Binding a nanobody to a GIY-YIG domain-containing protein

This site posed the problem of covering oily and aromatic side chains, spread over helix, strand and loop, while giving partners to the amides, hydroxyls and backbone groups among them. The target was a GIY-YIG domain-containing protein from unclassified Candidatus Saccharibacteria, possibly a single domain of it, and the binder was a 114-residue nanobody. All structures and outcomes here came from computation, with no experimental measurement.

Target sequence: MSLKAYFTSDQFYDMDGPHTSVEPLLKKSGVYLITTRHQDNTHKVIDVGESHNVHERVSSHDRSQEWQKHIADTLYVSTLYCNEQTRMIIEQQLRMFHKPPVGVR

Starting nanobody: QVQLVESGGGLVQAGGSLRLSCAASGSIDNFIAVGWYRQAPGKQRELVAAIIMDINIVYADSVKGRFTLSRDNAKNTVYLQMNSLKPEDTAVYYCNVELEEDYWGQGTQVTVSS

A model of the two together, with the target as the first chain:
Amino acid sequence: MSLKAYFTSDQFYDMDGPHTSVEPLLKKSGVYLITTRHQDNTHKVIDVGESHNVHERVSSHDRSQEWQKHIADTLYVSTLYCNEQTRMIIEQQLRMFHKPPVGVR
Amino acid sequence: QVQLVESGGGLVQAGGSLRLSCAASGSIDNFIAVGWYRQAPGKQRELVAAIIMDINIVYADSVKGRFTLSRDNAKNTVYLQMNSLKPEDTAVYYCNVELEEDYWGQGTQVTVSS
Repeated sequence: MSLKAYFTSDQFYDMDGPHTSVEPLLKKSGVYLITTRHQDNTHKVIDVGESHNVHERVSSHDRSQEWQKHIADTLYVSTLYCNEQTRMIIEQQLRMFHKPPVGVR
Repeated sequence: QVQLVESGGGLVQAGGSLRLSCAASGSIDNFIAVGWYRQAPGKQRELVAAIIMDINIVYADSVKGRFTLSRDNAKNTVYLQMNSLKPEDTAVYYCNVELEEDYWGQGTQVTVSS
């Protein structure tokens, strides 16, 4: 399964997911995308993050209350595993494009 | 295992140009990322330019419009064309390739005199 995570009007990364649980997530370096699905079957981005251990970061629940405020149907997580340099680049691209409601300063 | 060999660095006057090359010992067609980083004395290594998943090229703001990243797949080689060089571009430039593992070149010195 894959989810297209756009970072421009016509360019996207294929992410693994969307998943409704943390079980498929790997204990690897990467980027994660928290989404919810709306009535038109489109995913809206709630949060974008990066971690050296995506499974641990998503499972920790330290942001889950913020995510839950934005649910339409349920929470989904999608992942893209890559090294530290690349995850920082991709996370910034996705945050700049989607401007997610969680993590806004 | 992939070995990266950088070349093309040197001393140049401000306003000048250099072309850096990074030759890979094997295929990098399945790269997650490939590009160039630089490190000036006393500073952290920073991104200069990278091709991400053969989808897009990202440049540092400080080099946009002056530097151009490209590659020649047949030669397994990545190029950084550096134009309108400034003293602030003085650094060791490193080639980086991310496959399953992360590979770095030895670095090549670029020195821009005022």

Numbering runs sequentially along each chain, without an antibody scheme. Every swap was made in the binder, on the best sequence so far, called the working design.

The first design put valine in place of Ile32, Ile52 and Ile55, and tyrosine in place of Met53. In CDR1, Ile32 had grazed the target's Tyr81, Cys82 and Thr86. In CDR2, Ile52 had met target residues Tyr13, Ile89 and Ile90, Met53 had met Tyr13 and Leu80, and Ile55 had met Phe7 and Tyr13. The predicted verdict was worse binding. Tyr53 added contact with Ile90 and a hydrogen bond to the Tyr81 backbone, while Val52 lost Ile89. No single swap could be blamed.

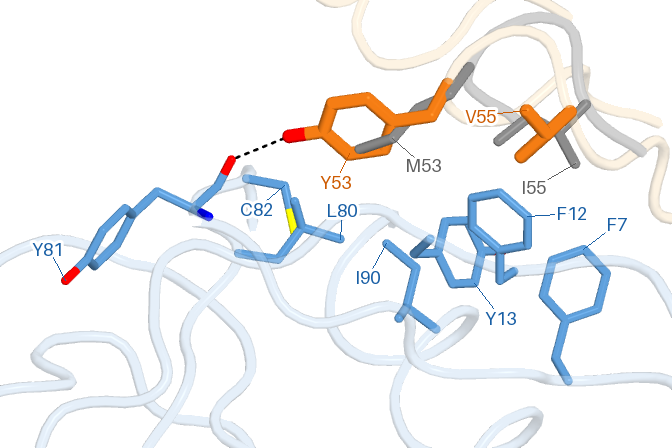
Valine at binder position 55 and tyrosine at 53 near target Phe7, Tyr13 and Tyr81, with old side chains gray, new ones orange and target residues blue. Only one of the repeated predictions is pictured each time, with dashes for its possible hydrogen bonds; the discussion ignores those that don't recur across predictions.

Next came asparagine in place of Ile55, which, besides its packing, made a backbone hydrogen bond to the target's Gln11. There was reason to expect binding about as strong as before, and the working design stayed. Asn55 held no steady contact, suggesting that isoleucine's contacts contributed little on balance.

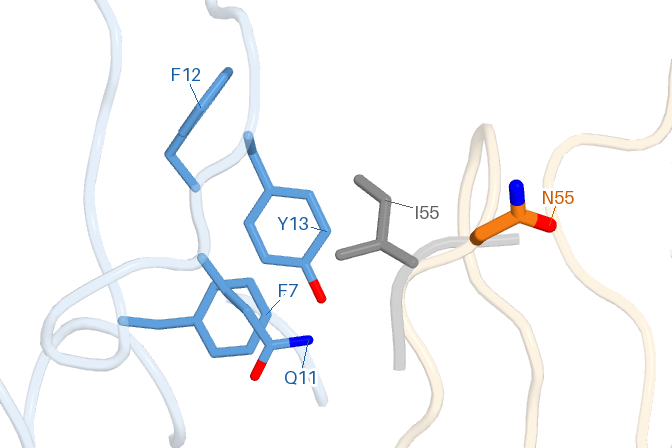
Asparagine at binder position 55 near target Phe7, Gln11 and Tyr13.

Another design had histidine in place of Ala33, tyrosine in place of Ile55, aspartate in place of Asn56 and serine in place of Asp102. Ala33 had rested on the target's Thr86, Asn56 had touched Phe7 and hydrogen-bonded to Tyr13 and Gln93, and Asp102 had hydrogen-bonded to Asn83. This variant's predicted binding was far weaker than the working design's. It could not be placed reliably on the target, leaving the cause unresolved.

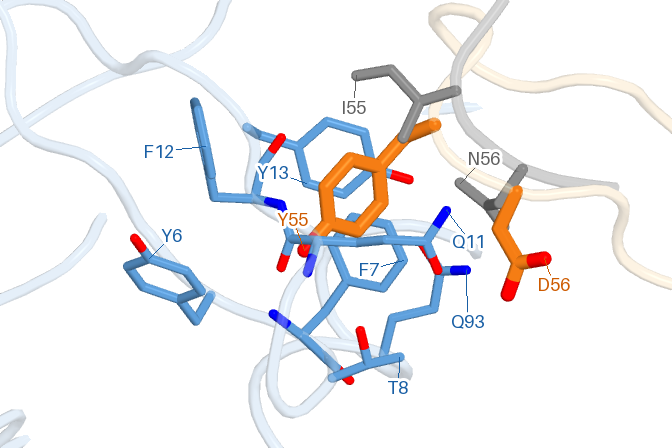
Tyrosine at binder position 55 and aspartate at 56, overlaid on the earlier pose near target Phe7, Tyr13 and Gln93.

Glycine was then tried in place of Ile32, which lay lightly against the target's Tyr81, Cys82 and Thr86. Modelled binding suffered badly. Gly32 only brushed Thr86. So little lost contact hardly explained the drop; perhaps isoleucine's bulk supported CDR1, which glycine would leave more flexible.

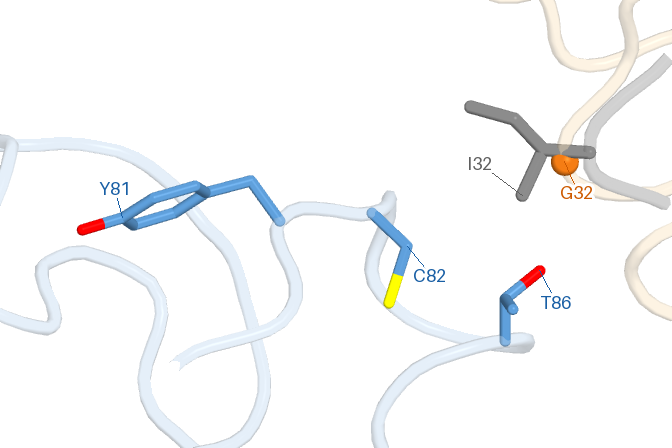
Glycine at binder position 32 near target Tyr81, Cys82 and Thr86.

In CDR3, tyrosine went in place of Asp102, a hydrogen-bond partner of the target's Asn83. The mutant's predicted binding was greatly diminished. Tyr102 leaned on Asn83 and Gln85 and bonded to the Gln85 backbone, but the Asn83 bond disappeared. The binder's Leu47 also lost target Ile89, and its Glu98 lost Cys82, so the ring probably shifted the wider interface.

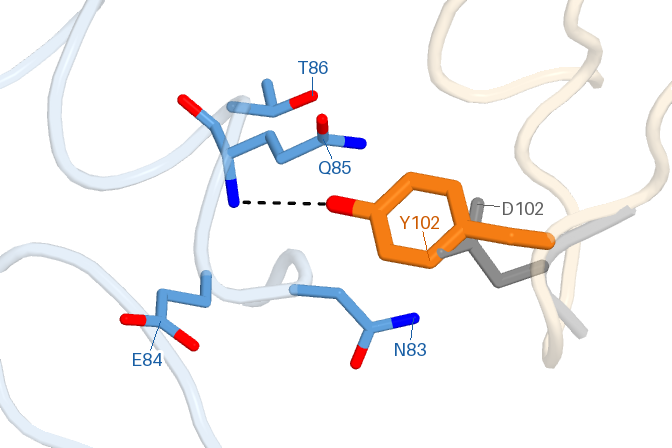
Tyrosine at binder position 102 near target Asn83 and Gln85.

Serine in place of Ile32 again altered the light contact with the target's Tyr81, Cys82 and Thr86. Against the working design, the computed outcome was strongly negative. Ser32 still skimmed Cys82 and Thr86. Together with glycine, it suggested that this position needed a larger side chain.

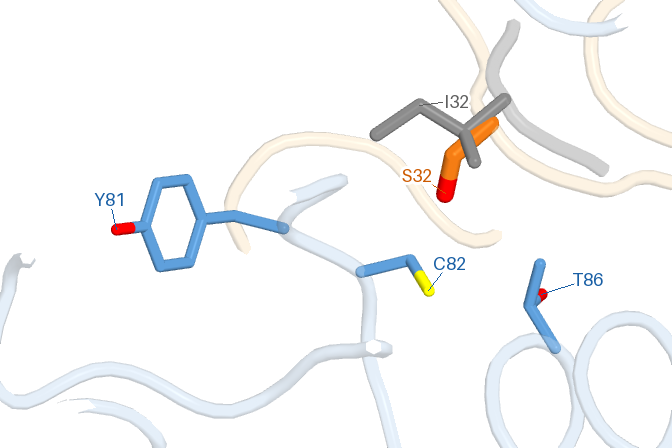
Serine at binder position 32 near target Tyr81, Cys82 and Thr86.

The next design combined aspartate in place of Asn56, isoleucine in place of Val58, valine in place of Glu98 and glycine in place of Asp102. Asn56 had bonded to the target's Tyr13 and Gln93, and Val58 had covered Ile89. Glu98 had bonded to Thr86 and to the side chain and backbone of Asn83, Asp102's partner too. The computed verdict was much worse binding, with no dependable pose. Removing both CDR3 carboxylates was a plausible cause, though neither swap was isolated.

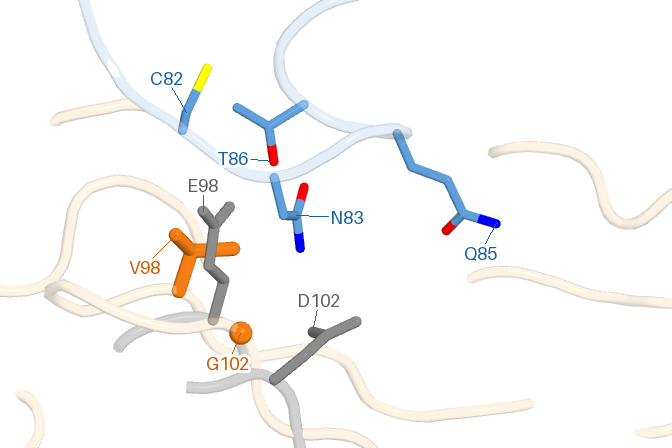
Valine at binder position 98 and glycine at 102 near target Asn83 and Thr86.

Asparagine was put in place of Ala33, whose methyl group sat against the target's Thr86. There was reason to expect weaker binding. Asn33 kept that contact and added a hydrogen bond to Thr86, which may not have repaid the cost of fitting a larger, polar group there.

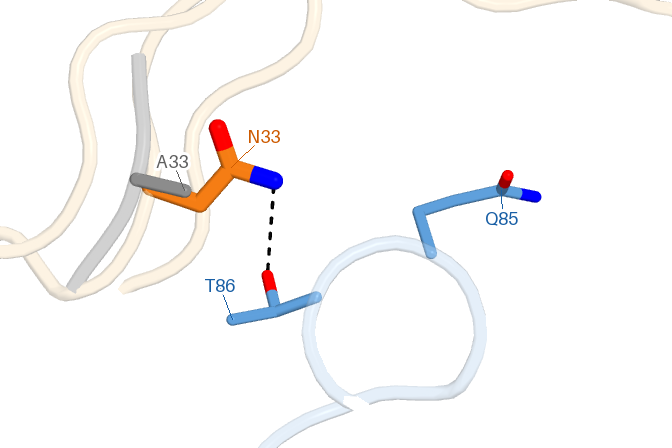
Asparagine at binder position 33 near target Gln85 and Thr86.

Serine followed in place of Asn56, which touched the target's Phe7 and bonded to Tyr13 and Gln93. This variant's binding was predicted to be stronger, and it became the working design. Ser56 kept the same partners, so the contacts did not explain the gain; a shorter side chain may have fitted more easily.

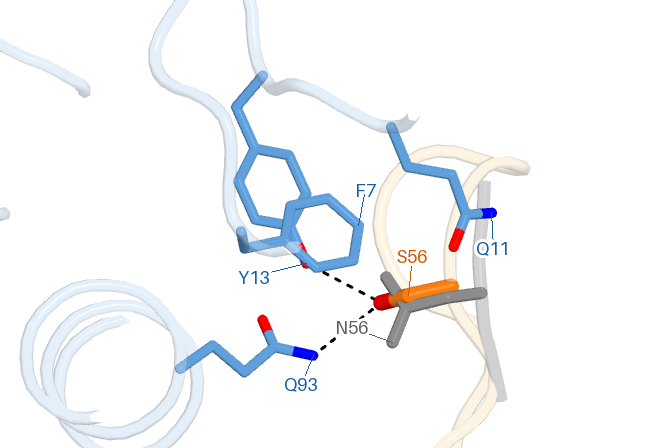
Serine at binder position 56 near target Phe7, Tyr13 and Gln93.

Glutamine was tried in place of Glu98, which lay against the target's Cys82 and bonded to Asn83 and Thr86. Predicted binding suffered severely. Gln98 retained Cys82 and Asn83 but lost the Thr86 bond. The two side chains are nearly the same shape, so the carboxylate, with its charge and two accepting oxygens, was probably what mattered.

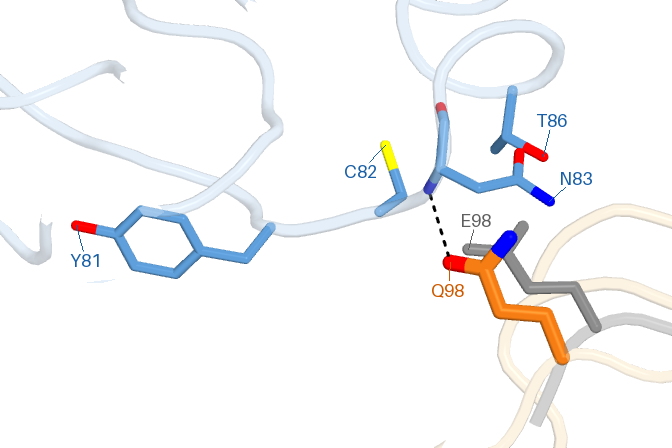
Glutamine at binder position 98 near target Cys82, Asn83 and Thr86.

Another design had valine in place of Ile32, tyrosine in place of Ala33, leucine in place of Ile55 and proline in place of Ser56. The first two old residues had grazed the target around Thr86, and the others had met Phe7 and Tyr13. The mutant's modelled binding was sharply diminished, and its placement was uncertain. A bulky ring at 33 or a constrained backbone at 56 could have contributed, but the effects were inseparable.

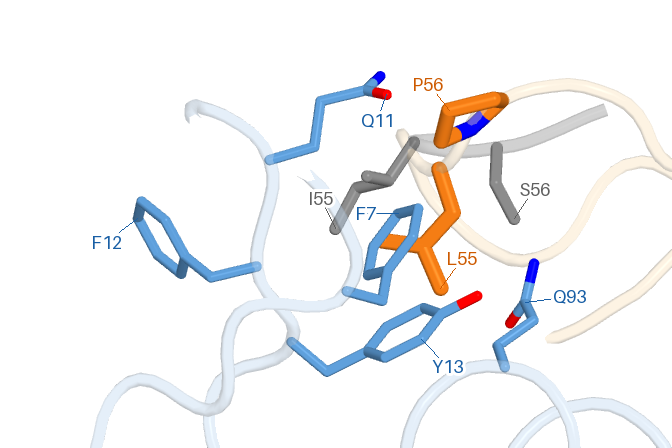
Leucine at binder position 55 and proline at 56, overlaid on the earlier pose near target Phe7 and Tyr13.

Arginine went in place of Ile52, then nestled among the target's Tyr13, Thr86, Ile89 and Ile90. The computed outcome was heavily negative for binding, and no reliable complex emerged. This largely nonpolar patch probably could not accommodate a long, charged side chain.

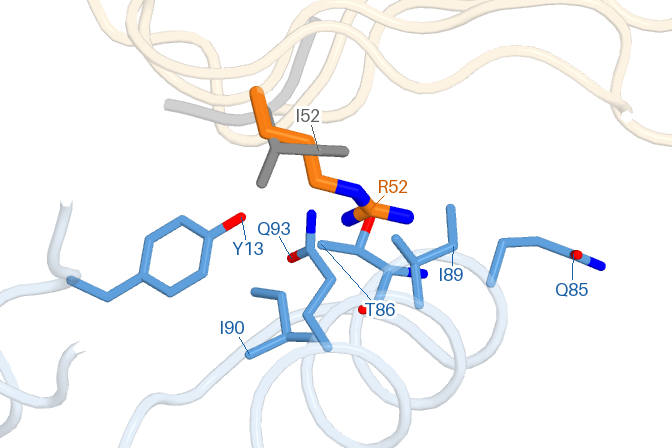
Arginine at binder position 52, overlaid on the earlier pose near target Tyr13, Ile89 and Ile90.

Threonine was put in place of Glu98, the partner of the target's Asn83 and Thr86. The predicted verdict was far worse binding, without a trustworthy pose. Like glutamine, threonine lacked the carboxylate, and it was probably also too short to span those partners.

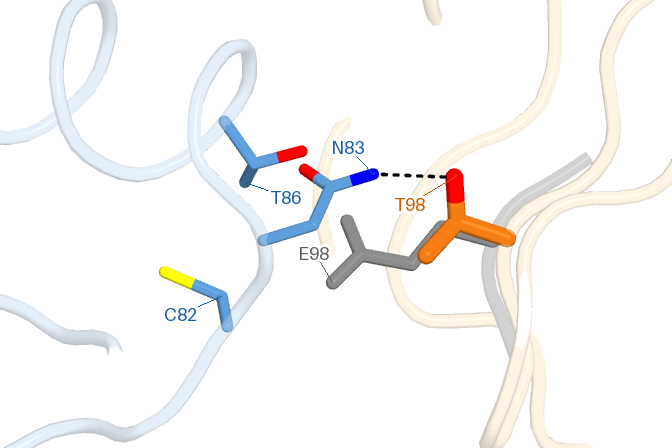
Threonine at binder position 98 near target Cys82, Asn83 and Thr86.

Valine was next tried alone in place of Ile55, which touched the target's Phe7 and Tyr13 and bonded through its backbone to Gln11. There was reason to expect stronger binding, and the swap was carried forward. Val55 preserved those contacts, and the binder's framework Leu47 gained contact with target Gln85. One carbon fewer may have let the nanobody settle better.

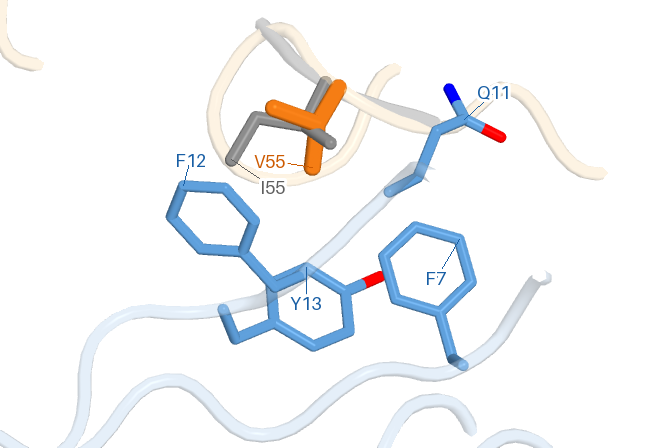
Valine at binder position 55 near target Phe7, Gln11 and Tyr13.

The following design had lysine in place of Ile32, leucine in place of Ile52, and phenylalanine in place of both Met53 and Val58. On the target, Ile32 had skimmed Tyr81, Cys82 and Thr86, Ile52 had met Tyr13, Thr86, Ile89 and Ile90, Met53 by now touched only Tyr13, and Val58 covered Ile89. This variant's predicted binding was stronger, making it the working design. Lys32 lay along Tyr81 and Cys82 and bonded to the Tyr81 backbone. Phe53 spread over Tyr13, Leu80, Cys82 and Ile90, while Leu52 and Phe58 met only Ile89. Fuller nonpolar coverage and the new bond may have helped, but credit belonged to the set.

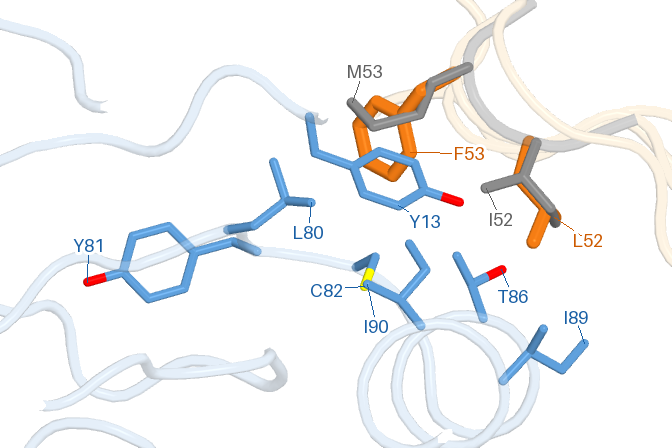
Leucine at binder position 52 and phenylalanine at 53 near target Tyr13, Leu80, Ile89 and Ile90.

Proline went in place of Val55, which touched the target's Phe7 and Tyr13 and made the backbone bond to Gln11. Modelled binding suffered greatly. Pro55 merely brushed Gln11, and the binder's Lys32 no longer packed against target Tyr81. Asparagine had shed this position's contacts harmlessly, so proline's rigid ring probably did further damage by distorting CDR2.

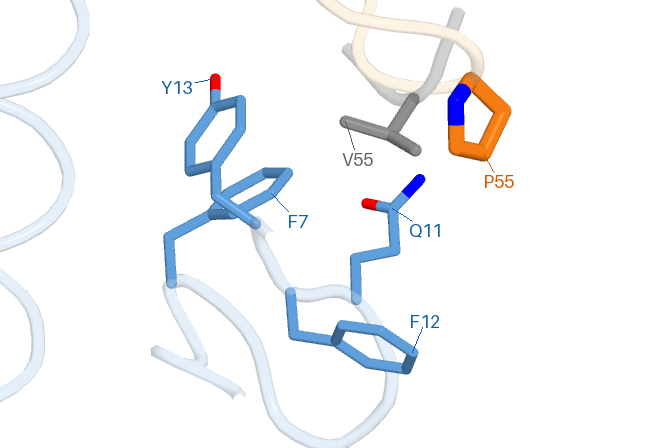
Proline at binder position 55 near target Phe7, Gln11 and Tyr13.

Glycine was tried in place of Ser56, which touched the target's Phe7 and bonded to Tyr13 and Gln93. The mutant's predicted binding was roughly preserved, and serine stayed. Gly56 made neither bond and only grazed Phe7 and Tyr13, suggesting that smallness mattered here more than hydrogen bonding.

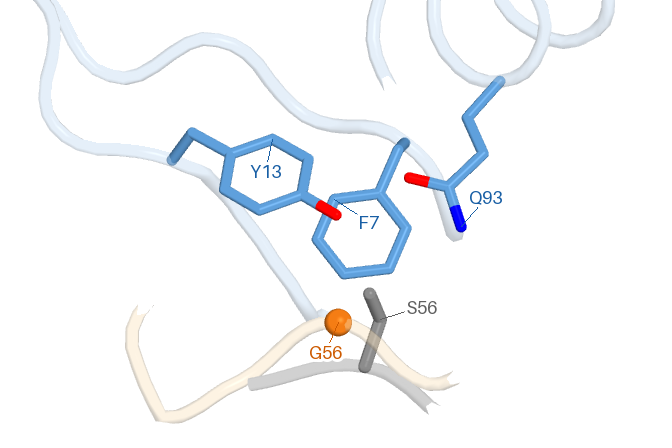
Glycine at binder position 56 near target Phe7, Tyr13 and Gln93.

Valine was put in place of Phe53, whose ring covered the target's Tyr13, Leu80, Cys82 and Ile90. The computed outcome was strongly negative, with no convincing pose. Valine presumably could not reach across the patch as phenylalanine did, or even as methionine had.

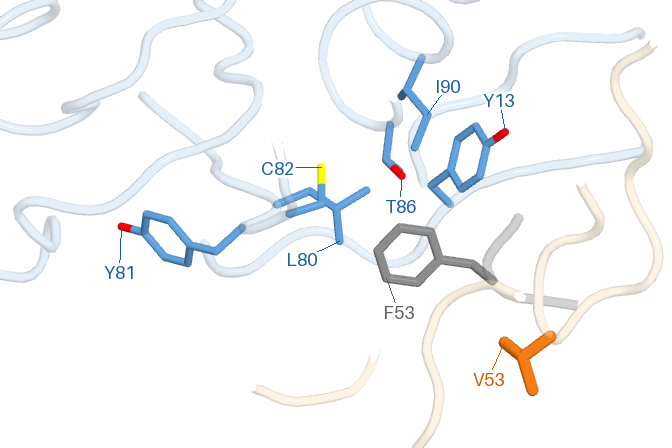
Valine at binder position 53, overlaid on the earlier pose near target Tyr13, Leu80, Cys82 and Ile90.

Tyrosine went in place of Phe58, which rested on the target's Ile89. The predicted verdict was steady binding, and phenylalanine was retained. Tyr58 made the same contact, and its hydroxyl found no target partner.

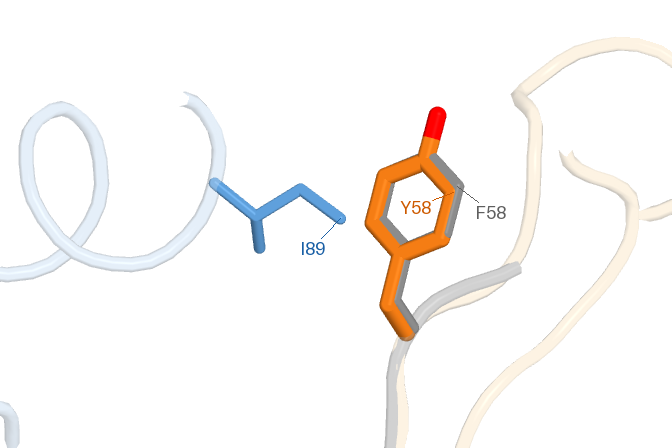
Tyrosine at binder position 58 near target Ile89.

The best design overall carried Lys32, Leu52, Phe53, Val55, Ser56 and Phe58. It was predicted to bind far better than the starting nanobody, through a confidently modelled interface.

Final nanobody: QVQLVESGGGLVQAGGSLRLSCAASGSIDNFKAVGWYRQAPGKQRELVAAILFDVSIFYADSVKGRFTLSRDNAKNTVYLQMNSLKPEDTAVYYCNVELEEDYWGQGTQVTVSS

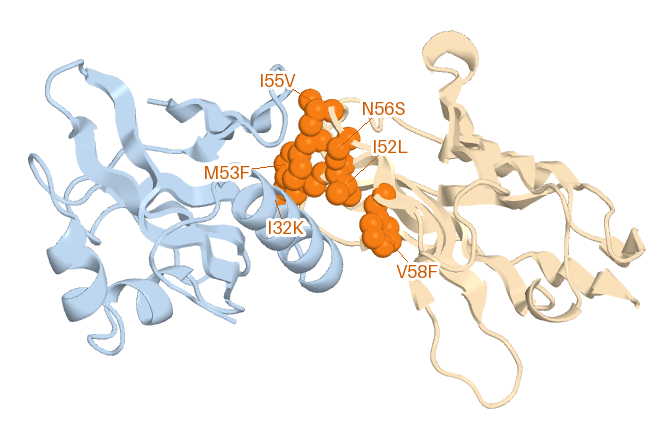
The whole final complex, with the target pale blue, the binder pale orange and side chains that differ from the start as orange spheres.

For this target, the predictions favored glutamate at binder position 98 and aspartate at 102, facing the target's Asn83 and Thr86. They favored a large nonpolar side chain at 53 over the target's Tyr13, Leu80, Cys82 and Ile90, with an aliphatic residue at 52 and either phenylalanine or tyrosine at 58 against Ile89. Near the target's Phe7 and Tyr13, compact residues did best: valine at 55 and serine or glycine at 56. Position 32 appeared to need bulk, with lysine supported only as part of a set, while alanine suited 33. The predictions argued against neutral residues at 98, tyrosine at 102, arginine at 52, valine at 53, proline at 55, asparagine at 33, and glycine or serine at 32.